Mutating a minibinder against 2-amino-4-hydroxy-6-hydroxymethyldihydropteridine pyrophosphokinase

The target is 2-amino-4-hydroxy-6-hydroxymethyldihydropteridine pyrophosphokinase from an Acidobacteriota bacterium.

Target sequence: MHYGEQSIAYLSLGSNLGDRAANLLRALTRFVSSQMILTAVSPVYQTEPVDYSDQPEFLNMAVAVTGFSGDPFSLLKFCLEAERELGRVRTIPRGARIIDIDLLMFGDQVIDDVNHEVNLTLPHPRMHLRRFVMTPMKDIAPLLRHPLSGHTMSEIFDALEDSSSVRIYRG

Starting binder sequence: MSYDIELLSNGEPYDEDDLSPPEEGWELASVKKIIEADEDDDGSIFLLTYQNKKDKTKLRQYVARKKR

Folding the sequences together gives this model.
């Protein structure tokens, strides 16, 4: 099999339970140890929850990865397995998360497929509405165009109506 | 890097025998600060990228903490 070109995938990482920074770092090392290349990493941000007022604040970041030889569904399965292995507890009430790993984009692919073992929608259907996603995405890929709207990450960020707090995390 | 650093595996420091920075034939290509812990970077977290001197398309990356 010949690989002359590889797509770049964009991921959002988040944690609001336990040692949040360590949880993000565990996710990063999981990608690196799986022979993927992080072509960009954002700063870590502390962010307020936008939908549910009683949740602890998140730490969030975005990353760009390449070097994954599978398709977007295989990458999604990798992300779900990483969440499970890193201690995601699905039964914690009120939405607290040890780690979330969300696939935002895979190259310029547009996917809305419910026929697989897991459902996949790309681009992520709400990424363009969320300041905690678009702030770090502007950092790592300001000129990247959303494949449905044609707008750059920077343009989407500038047009956000989400007024939630997003600020640089210091450890 | 001129700092005394430790490499992270699964978010934790590596055992000395588990991983080390690349051997001869590799050079540090970039350092990206991920988390700033202190103004002097004590405890800060970095992404280190090394590239092979003979084949610049070959990369190795490490997540590292600067030791105090």
């Amino acid at each position: 099999m010949h690989y002359g070109e590889q797509s770049i995938a964009y991921l959002s990482l988040g944690s609001n339970l336990g040692d949040r920074a360590a949880n993000l770092l565990r996710a990063l090392t999981r990608f690196v140890s799986s022979q993927m290349i992080l072509t960009a990493v954002s700063p870590v941000y502390q962010t307020e929850p936008v939908d549910y007022s009683d949740q602890p604040e998140f730490l969030n970041m975005a990353v760009a990865v390449t070097g994954f030889s599978g398709d977007p569904f295989s990458l999604l399965k990798f992300c779900l397995e990483a969440e499970r292995e890193l201690g995601r507890v699905r039964t914690i009430p009120r939405g607290a998360r040890i780690i979330d790993i969300d696939l935002l984009m895979f190259g310029d692919q547009v996917i809305d497929d419910v026929n697989h073992e897991v459902n996949l929608t790309l681009p992520h259907p709400r990424m363009h509405l969320r300041r905690f996603v678009m702030t770090p995405m502007k950092d790592i890929a300001p000129l990247l165009r959303h494949p449905l709207s044609g707008h750059t990450m920077s343009e989407i960020f500038d047009a956000l109506e989400d007024s939630s707090s997003v600020r640089i995390y210091r450890g | 890097m001129s700092y005394d650093i430790e490499l992270l595996s699964n978010g934790e420091p590596y055992d000395e025998d588990d991983l080390s920075p690349p051997e001869e034939g590799w050079e540090l290509a970039s350092v990206k600060k991920i988390i700033e812990a202190d103004e002097d970077d004590d405890g800060s977290i970095f992404l280190l990228t090394y590239q092979n001197k003979k084949d610049k398309t070959k990369l190795r990356q490490y997540v590292a903490r600067k030791k105090r």

All structures and binding outcomes here are computed predictions, and none comes from an assay.

Trial 1. What happens with A37P+Q61L, when the binder's Ala37 grazes target Gly171, and its Gln61, on strand 4, lies against target Val32, Ile37 and Leu38 and hydrogen-bonds to the Leu38 backbone? Result: Computed binding goes down sharply, and the starting design stays. No reliable pose emerges. Leucine cannot make glutamine's side-chain hydrogen bond, and proline constrains the loop, so either could be responsible.

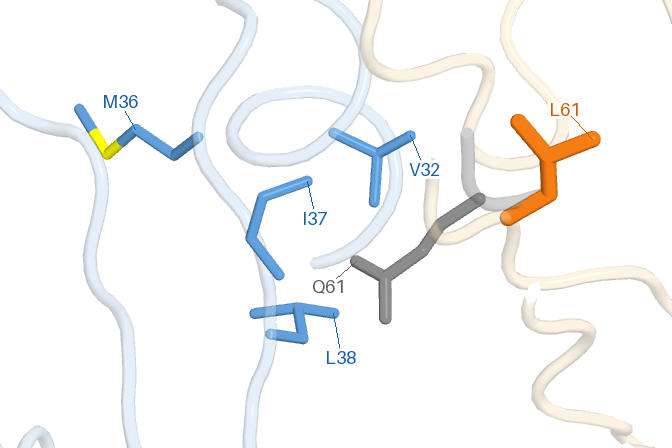
Q61L overlaid on the earlier pose near target Val32, Ile37 and Leu38, with the old side chain gray, the new one orange and target residues blue. Here and below, any dashes link polar atoms that lie close in one sampled model; a bond that most other predictions lack is treated as absent in the text.

Trial 2. The binder's loop residue Glu36 forms a salt bridge with target Arg170 and a backbone hydrogen bond with Gly171, while its Ile45, on strand 3, meets target Leu25. What does E36R+I45M do? Result: Computed binding goes far down, and the pair is dropped. The pose shifts, with Met45 against target Ala21 and Leu25 and Arg36 only brushing Arg170. Replacing a salt bridge with like charges is a plausible cause, though methionine may contribute.

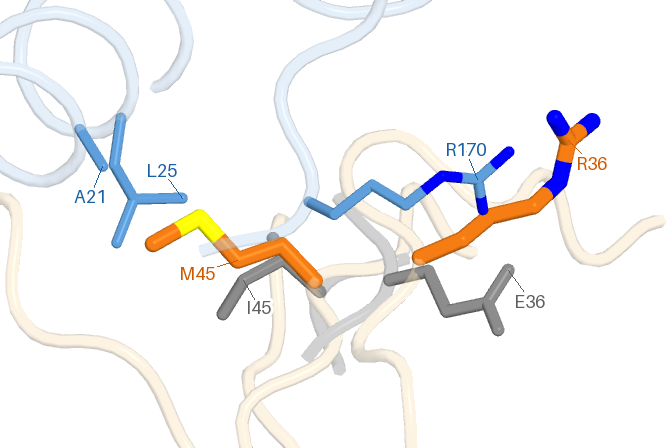
E36R+I45M with target Ala21, Leu25 and Arg170.

Trial 3. Binder Asn10, in a loop, rests on target Arg26 and makes backbone hydrogen bonds to Arg26 and Thr29. How does N10W+Q61W fare, which also replaces the glutamine bonded to target Leu38? Result: Computed binding drops steeply, and neither mutation is kept. The binder cannot be placed with confidence. Tryptophan may be too bulky at either site, and Gln61 is again missing.

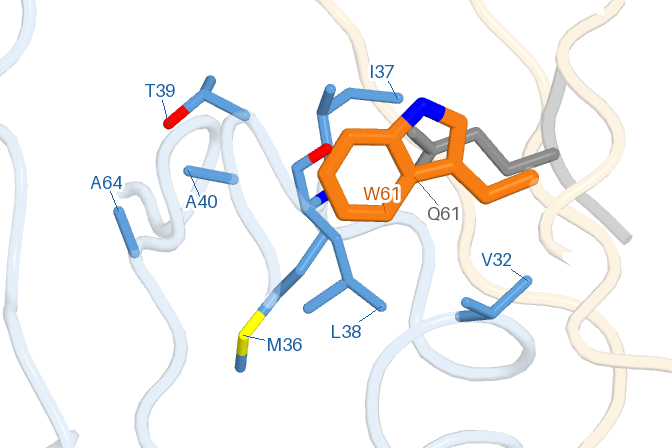
Q61W overlaid on the earlier pose, among target residues including Val32, Ile37 and Leu38.

Trial 4. What follows from L8K+L47I, where the binder's loop residue Leu8 skims target Leu25 and Thr29, and its Leu47, on strand 3, sits against target Leu38 and Val41? Result: Computed binding goes down a long way, so both are discarded. In a shifted pose, Lys8 has no lasting contact and Ile47 keeps only Val41. Isoleucine's branching may fit poorly, or lysine's charge may be unwelcome near Leu25.

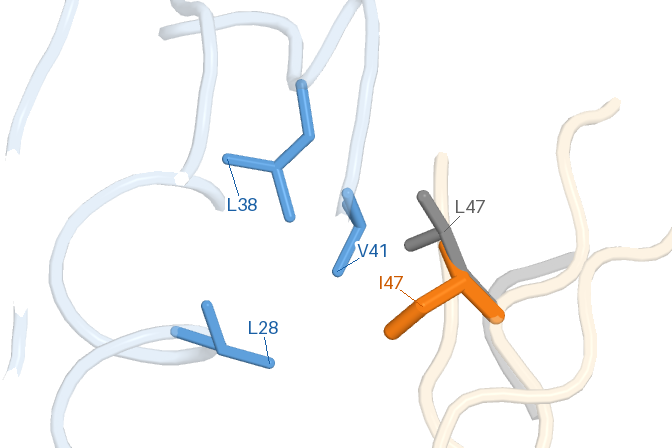
L47I with target Leu28, Leu38 and Val41.

Trial 5. Does A37E+D38A matter, in a binder loop where Ala37 lightly touches target Gly171 and Asp38 has no regular partner? Result: Computed binding is about the same, and the starting design remains. Glu37 settles against Gly171 while Ala38 stays free, so closer contact with the target's last residue seems to offer little.

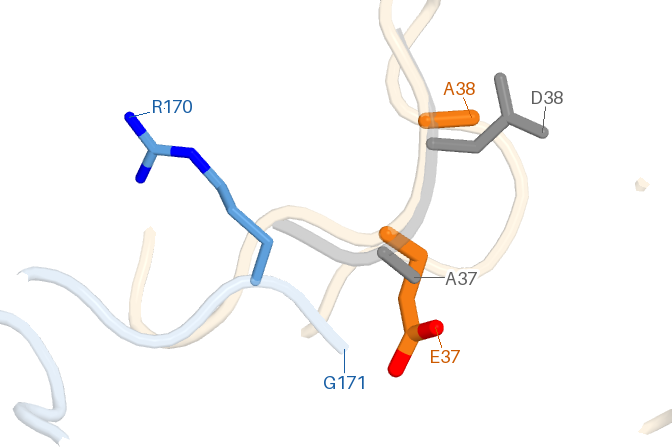
A37E+D38A with target Arg170 and Gly171.

Trial 6. The binder's loop residue Gly11 makes a backbone hydrogen bond to target Thr29, and its Ile35, on strand 2, contacts target Val44 and Tyr169. Where does G11D+I35L lead? Result: Computed binding goes down, and the pair is set aside. The pose moves, and Asp11 loses the bond, although Leu35 keeps the same partners. The loop may need glycine's flexibility, or leucine's shape may fit less well.

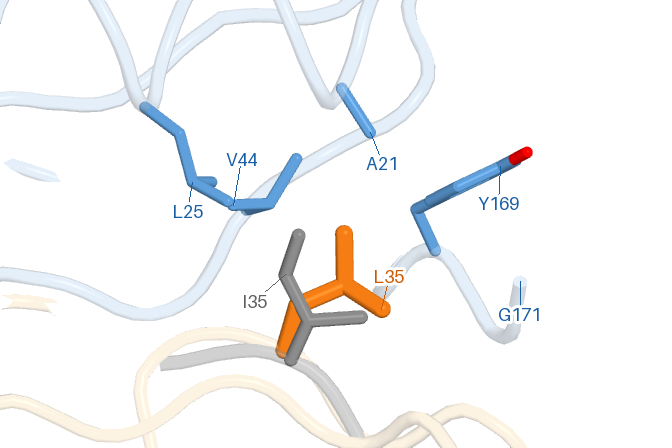
I35L with target residues including Val44 and Tyr169.

Trial 7. What about the aromatic rings of A37Y+L59W, replacing binder Ala37, at the edge of target Gly171, and binder Leu59, on strand 4 against target Ile37? Result: Computed binding holds roughly level, and neither is adopted. Tyr37 lies on Gly171, and Trp59 reaches target Tyr3 as well as Ile37. These sites appear to have room for bulk without rewarding it.

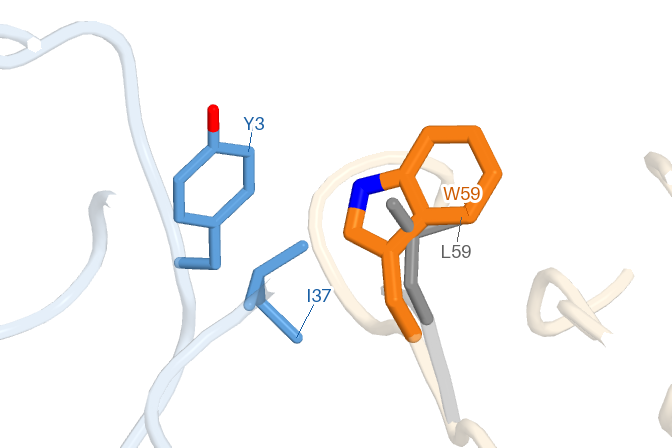
L59W with target Tyr3 and Ile37.

Trial 8. Binder loop residues Pro22 and Asp38 have no stable contact with the target. What comes of P22R+D38N? Result: There is little change in computed binding, and the starting design stands. Neither new residue engages the target, which probably explains the indifference.

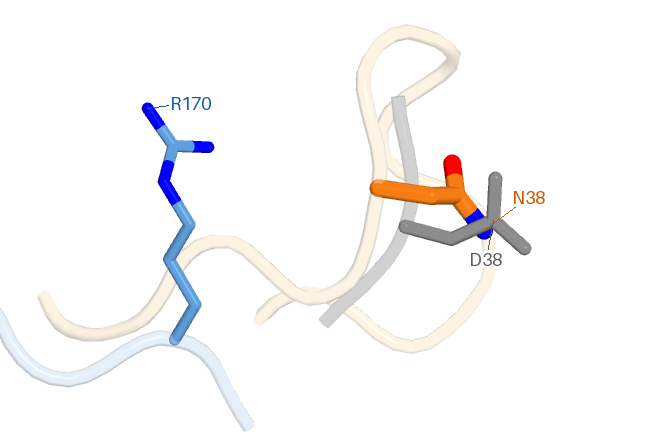
D38N with target Arg170.

Trial 9. And what of I5F+D38N, where binder Ile5, on strand 1, lacks a steady target partner just as Asp38 does? Result: Computed binding goes up, making this the best design so far, and both mutations carry forward. Neither Phe5 nor Asn38 holds on to the target, so contacts do not explain the gain. The level outcome with D38N in trial 8 hints at Phe5, but neither is tested alone.

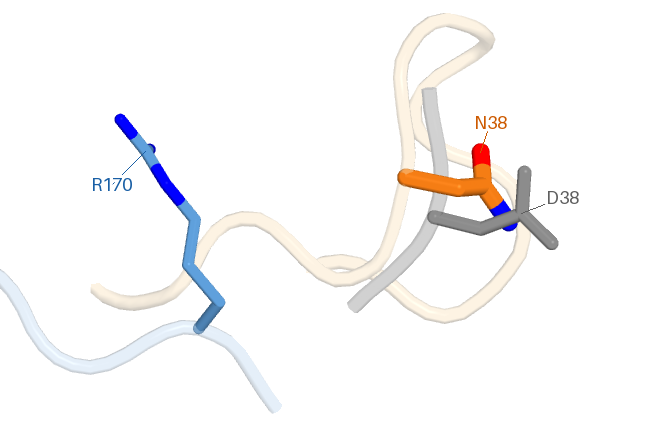
D38N beside target Arg170.

Trial 10. How does the design respond to D15S+E23S, which removes negative charge from binder loop positions with no consistent target contact? Result: Computed binding hardly moves, and the serines are not retained. They also stay off the target, suggesting that these charges matter little.

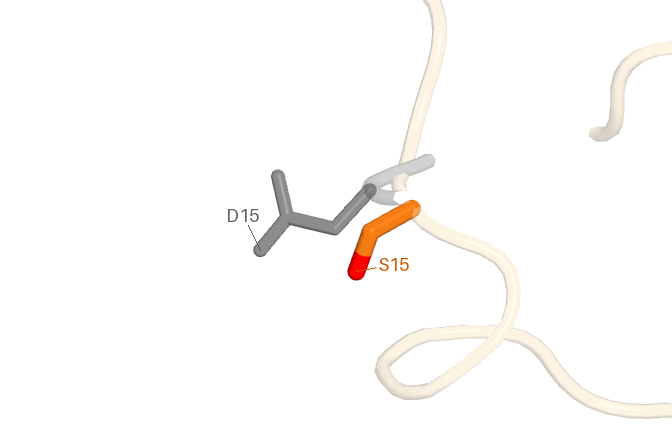
D15S, with no target residue near enough to draw.

Trial 11. Binder Ile34, on strand 2, pairs backbone to backbone with target Val44, and binder Leu47 leans on target Leu38 and Val41. What is the effect of I34V+L47D? Result: Computed binding goes down heavily, and both are rejected. No dependable pose is found. Valine could still make the backbone bond, so the likelier cause is aspartate's charge against a hydrophobic patch.

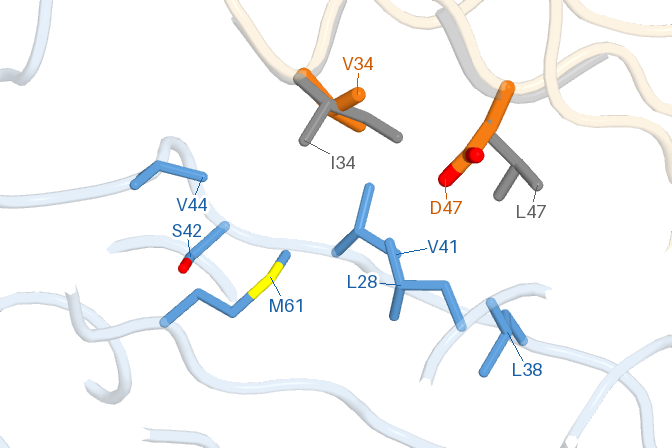
I34V+L47D overlaid on the earlier pose, near target residues including Leu38, Val41 and Val44.

Trial 12. In the best design so far, binder Gly11 just brushes target Leu25, Arg26 and Thr29, while binder Ile35 rests on target Val44 and Tyr169. What does G11D+I35S bring? Result: A large fall in computed binding rules the pair out. Asp11 finds no steady partner, Ser35 scarcely reaches Val44 and Tyr169, and the backbone bonds from binder Ile34 and Glu36 to target Val44 and Gly171 disappear. Small, polar serine may loosen this whole stretch, though Asp11 could share the blame.

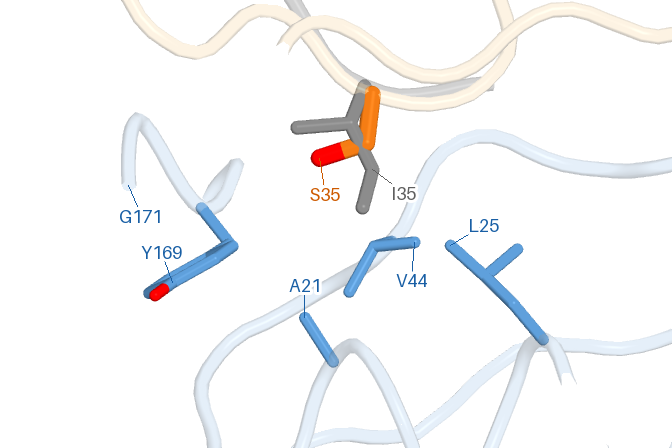
I35S with target residues including Val44, Tyr169 and Gly171.

Trial 13. What happens with D17S+L59F, given that the binder's loop residue Asp17 has no settled contact and its Leu59 lies against target Ile37? Result: Computed binding goes up, and both mutations join the best design so far. Ser17 stays free, and Phe59 only grazes Ile37. Elsewhere, binder Gly11 regains its bond to target Thr29, and binder Tyr14 meets and hydrogen-bonds to target Asp19. A better-seated loop may explain the gain, but neither mutation is tested alone here.

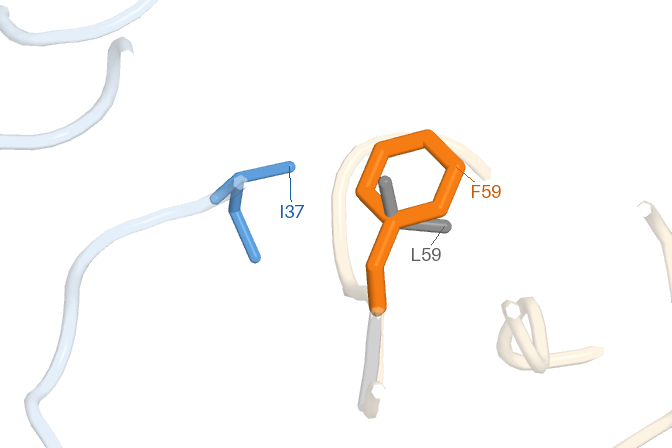
L59F with target Ile37.

Trial 14. The binder's loop residue Ser9 lightly touches target Thr29, and its Ile35 still meets target Val44 and Tyr169. How does S9E+I35L compare? Result: Computed binding goes down, and neither is kept. The new residues keep the old contacts, but binder Gly11 and Tyr14 lose their bonds to target Thr29 and Asp19, and binder Pro13 leaves target Arg26. Glu9 may disturb the loop, although I35L also accompanies the decline in trial 6.

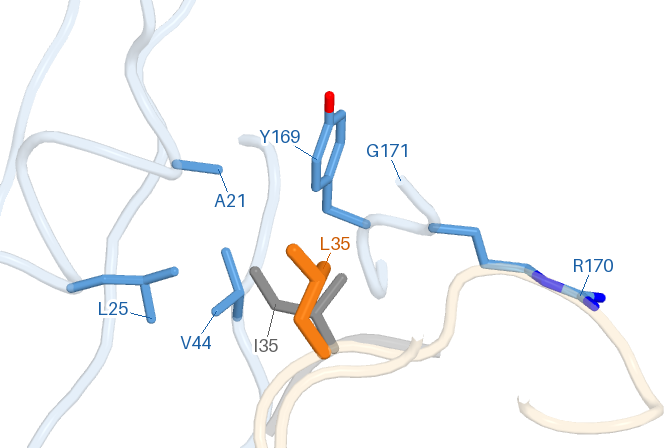
I35L among target residues including Val44, Tyr169 and Arg170.

Trial 15. What does D41V+F59L do, changing a binder loop aspartate with no regular partner and restoring leucine where Phe59 skims target Ile37? Result: Computed binding stays about level, leaving the best design so far unchanged. Leu59 lies against Ile37, Val41 meets target Tyr169, and binder Asn38 reaches target Tyr169, Arg170 and Gly171. However, binder Tyr14 leaves target Asp19, and binder Ile34 loses its bond to target Val44, so gains and losses may cancel.

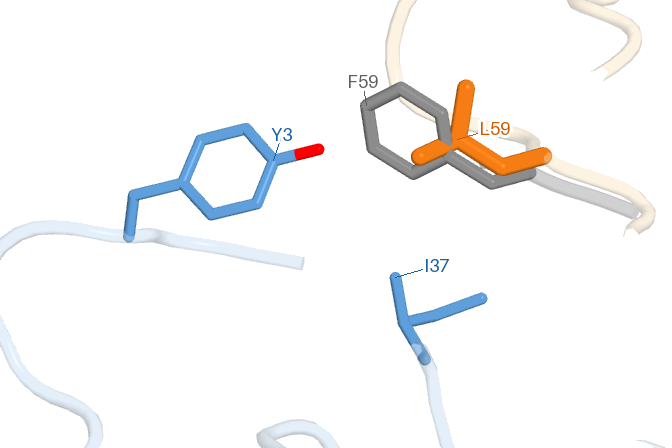
F59L with target Tyr3 and Ile37.

Trial 16. Binder loop residues Tyr3 and Asp41 both lack persistent target contacts. Where does Y3E+D41V take the design? Result: Computed binding is essentially unchanged, and the pair is left behind. Glu3 stays free, Val41 again finds target Tyr169, and binder Asn38 meets target Arg170 and Gly171. Binder Glu36 loses its backbone bond to Gly171, perhaps offsetting the added packing.

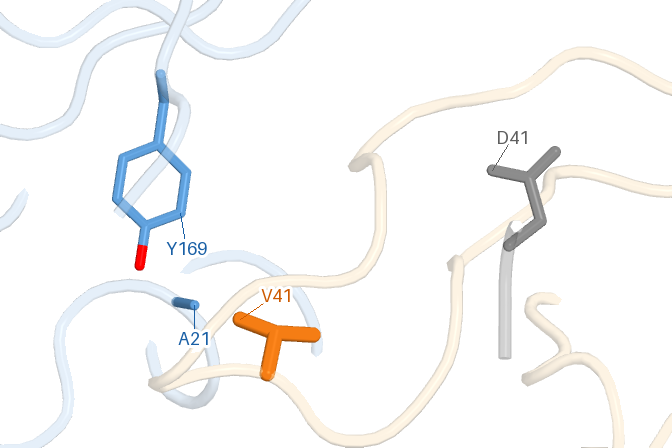
D41V with target Ala21 and Tyr169, the old binder overlaid on the new pose.

Trial 17. Binder Gly11 now makes backbone hydrogen bonds to target Arg26 and Thr29, and Pro13 in the same loop nestles against target Ala22, Leu25 and Arg26. What follows from G11R+P13S? Result: Computed binding goes down, and both are dropped. Neither new residue keeps a steady contact, and binder Tyr14 parts from target Asp19. Glycine and proline probably help shape the loop to this target helix, and arginine might also be repelled by Arg26.

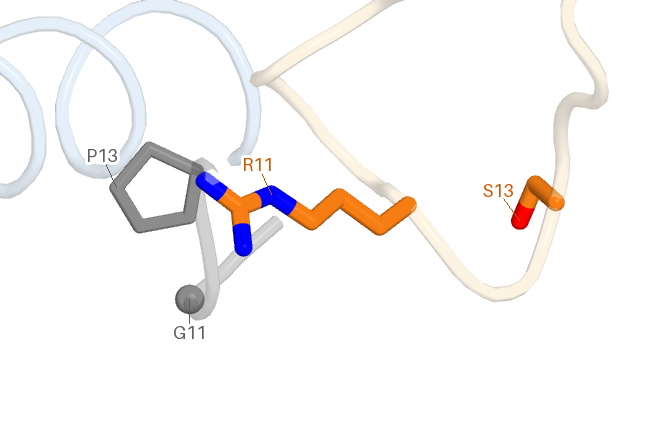
G11R+P13S, the old binder overlaid on the new pose, with no target residue near enough to draw.

The best design overall comes from trial 13 and carries I5F+D17S+D38N+L59F. Its computed binding is above that of the start, and its interface is predicted with confidence.

Final binder sequence: MSYDFELLSNGEPYDESDLSPPEEGWELASVKKIIEANEDDDGSIFLLTYQNKKDKTKFRQYVARKKR

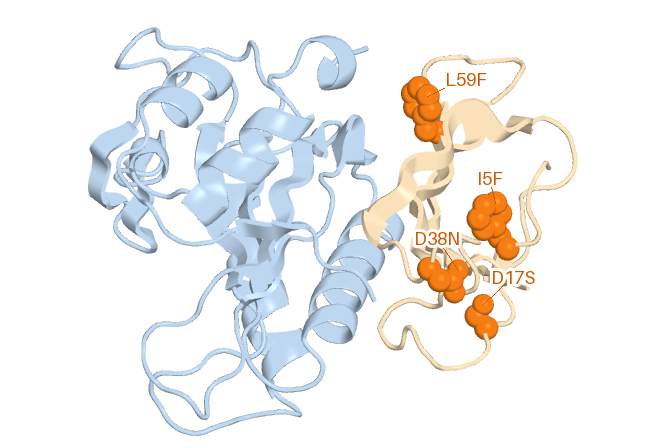
The whole final complex, with the target pale blue, the binder pale orange and side chains that differ from the start as orange spheres.

What, then, does this target want from a binder? The predictions favor hydrophobic side chains on the binder's strands: Ile35 against target Val44 and Tyr169, Ile45 against Leu25, Leu47 against Leu38 and Val41, and Val63 against Leu28 and Thr29. They also favor keeping the hydrogen bonds to the target's backbone, from the side chain of binder Gln61 to Leu38 and from the backbones of binder Ile34 and Glu36 to Val44 and Gly171. In the binder's loop, flexible Gly11, rigid Pro13 and hydrogen-bonding Tyr14 cover the target between Asp19 and Thr29.

Variants fare worse in prediction when they put aspartate or isoleucine at binder position 47, serine or leucine at 35, arginine at 36, a charged residue at 11, or leucine or tryptophan at 61. Because the mutations come in pairs, each of these warnings is an inference. Extra packing from binder positions 37, 41 and 59 brings no clear benefit. The predictions favor preserving the central contacts and exploring positions at or beyond the rim of the interface, where the retained mutations lie.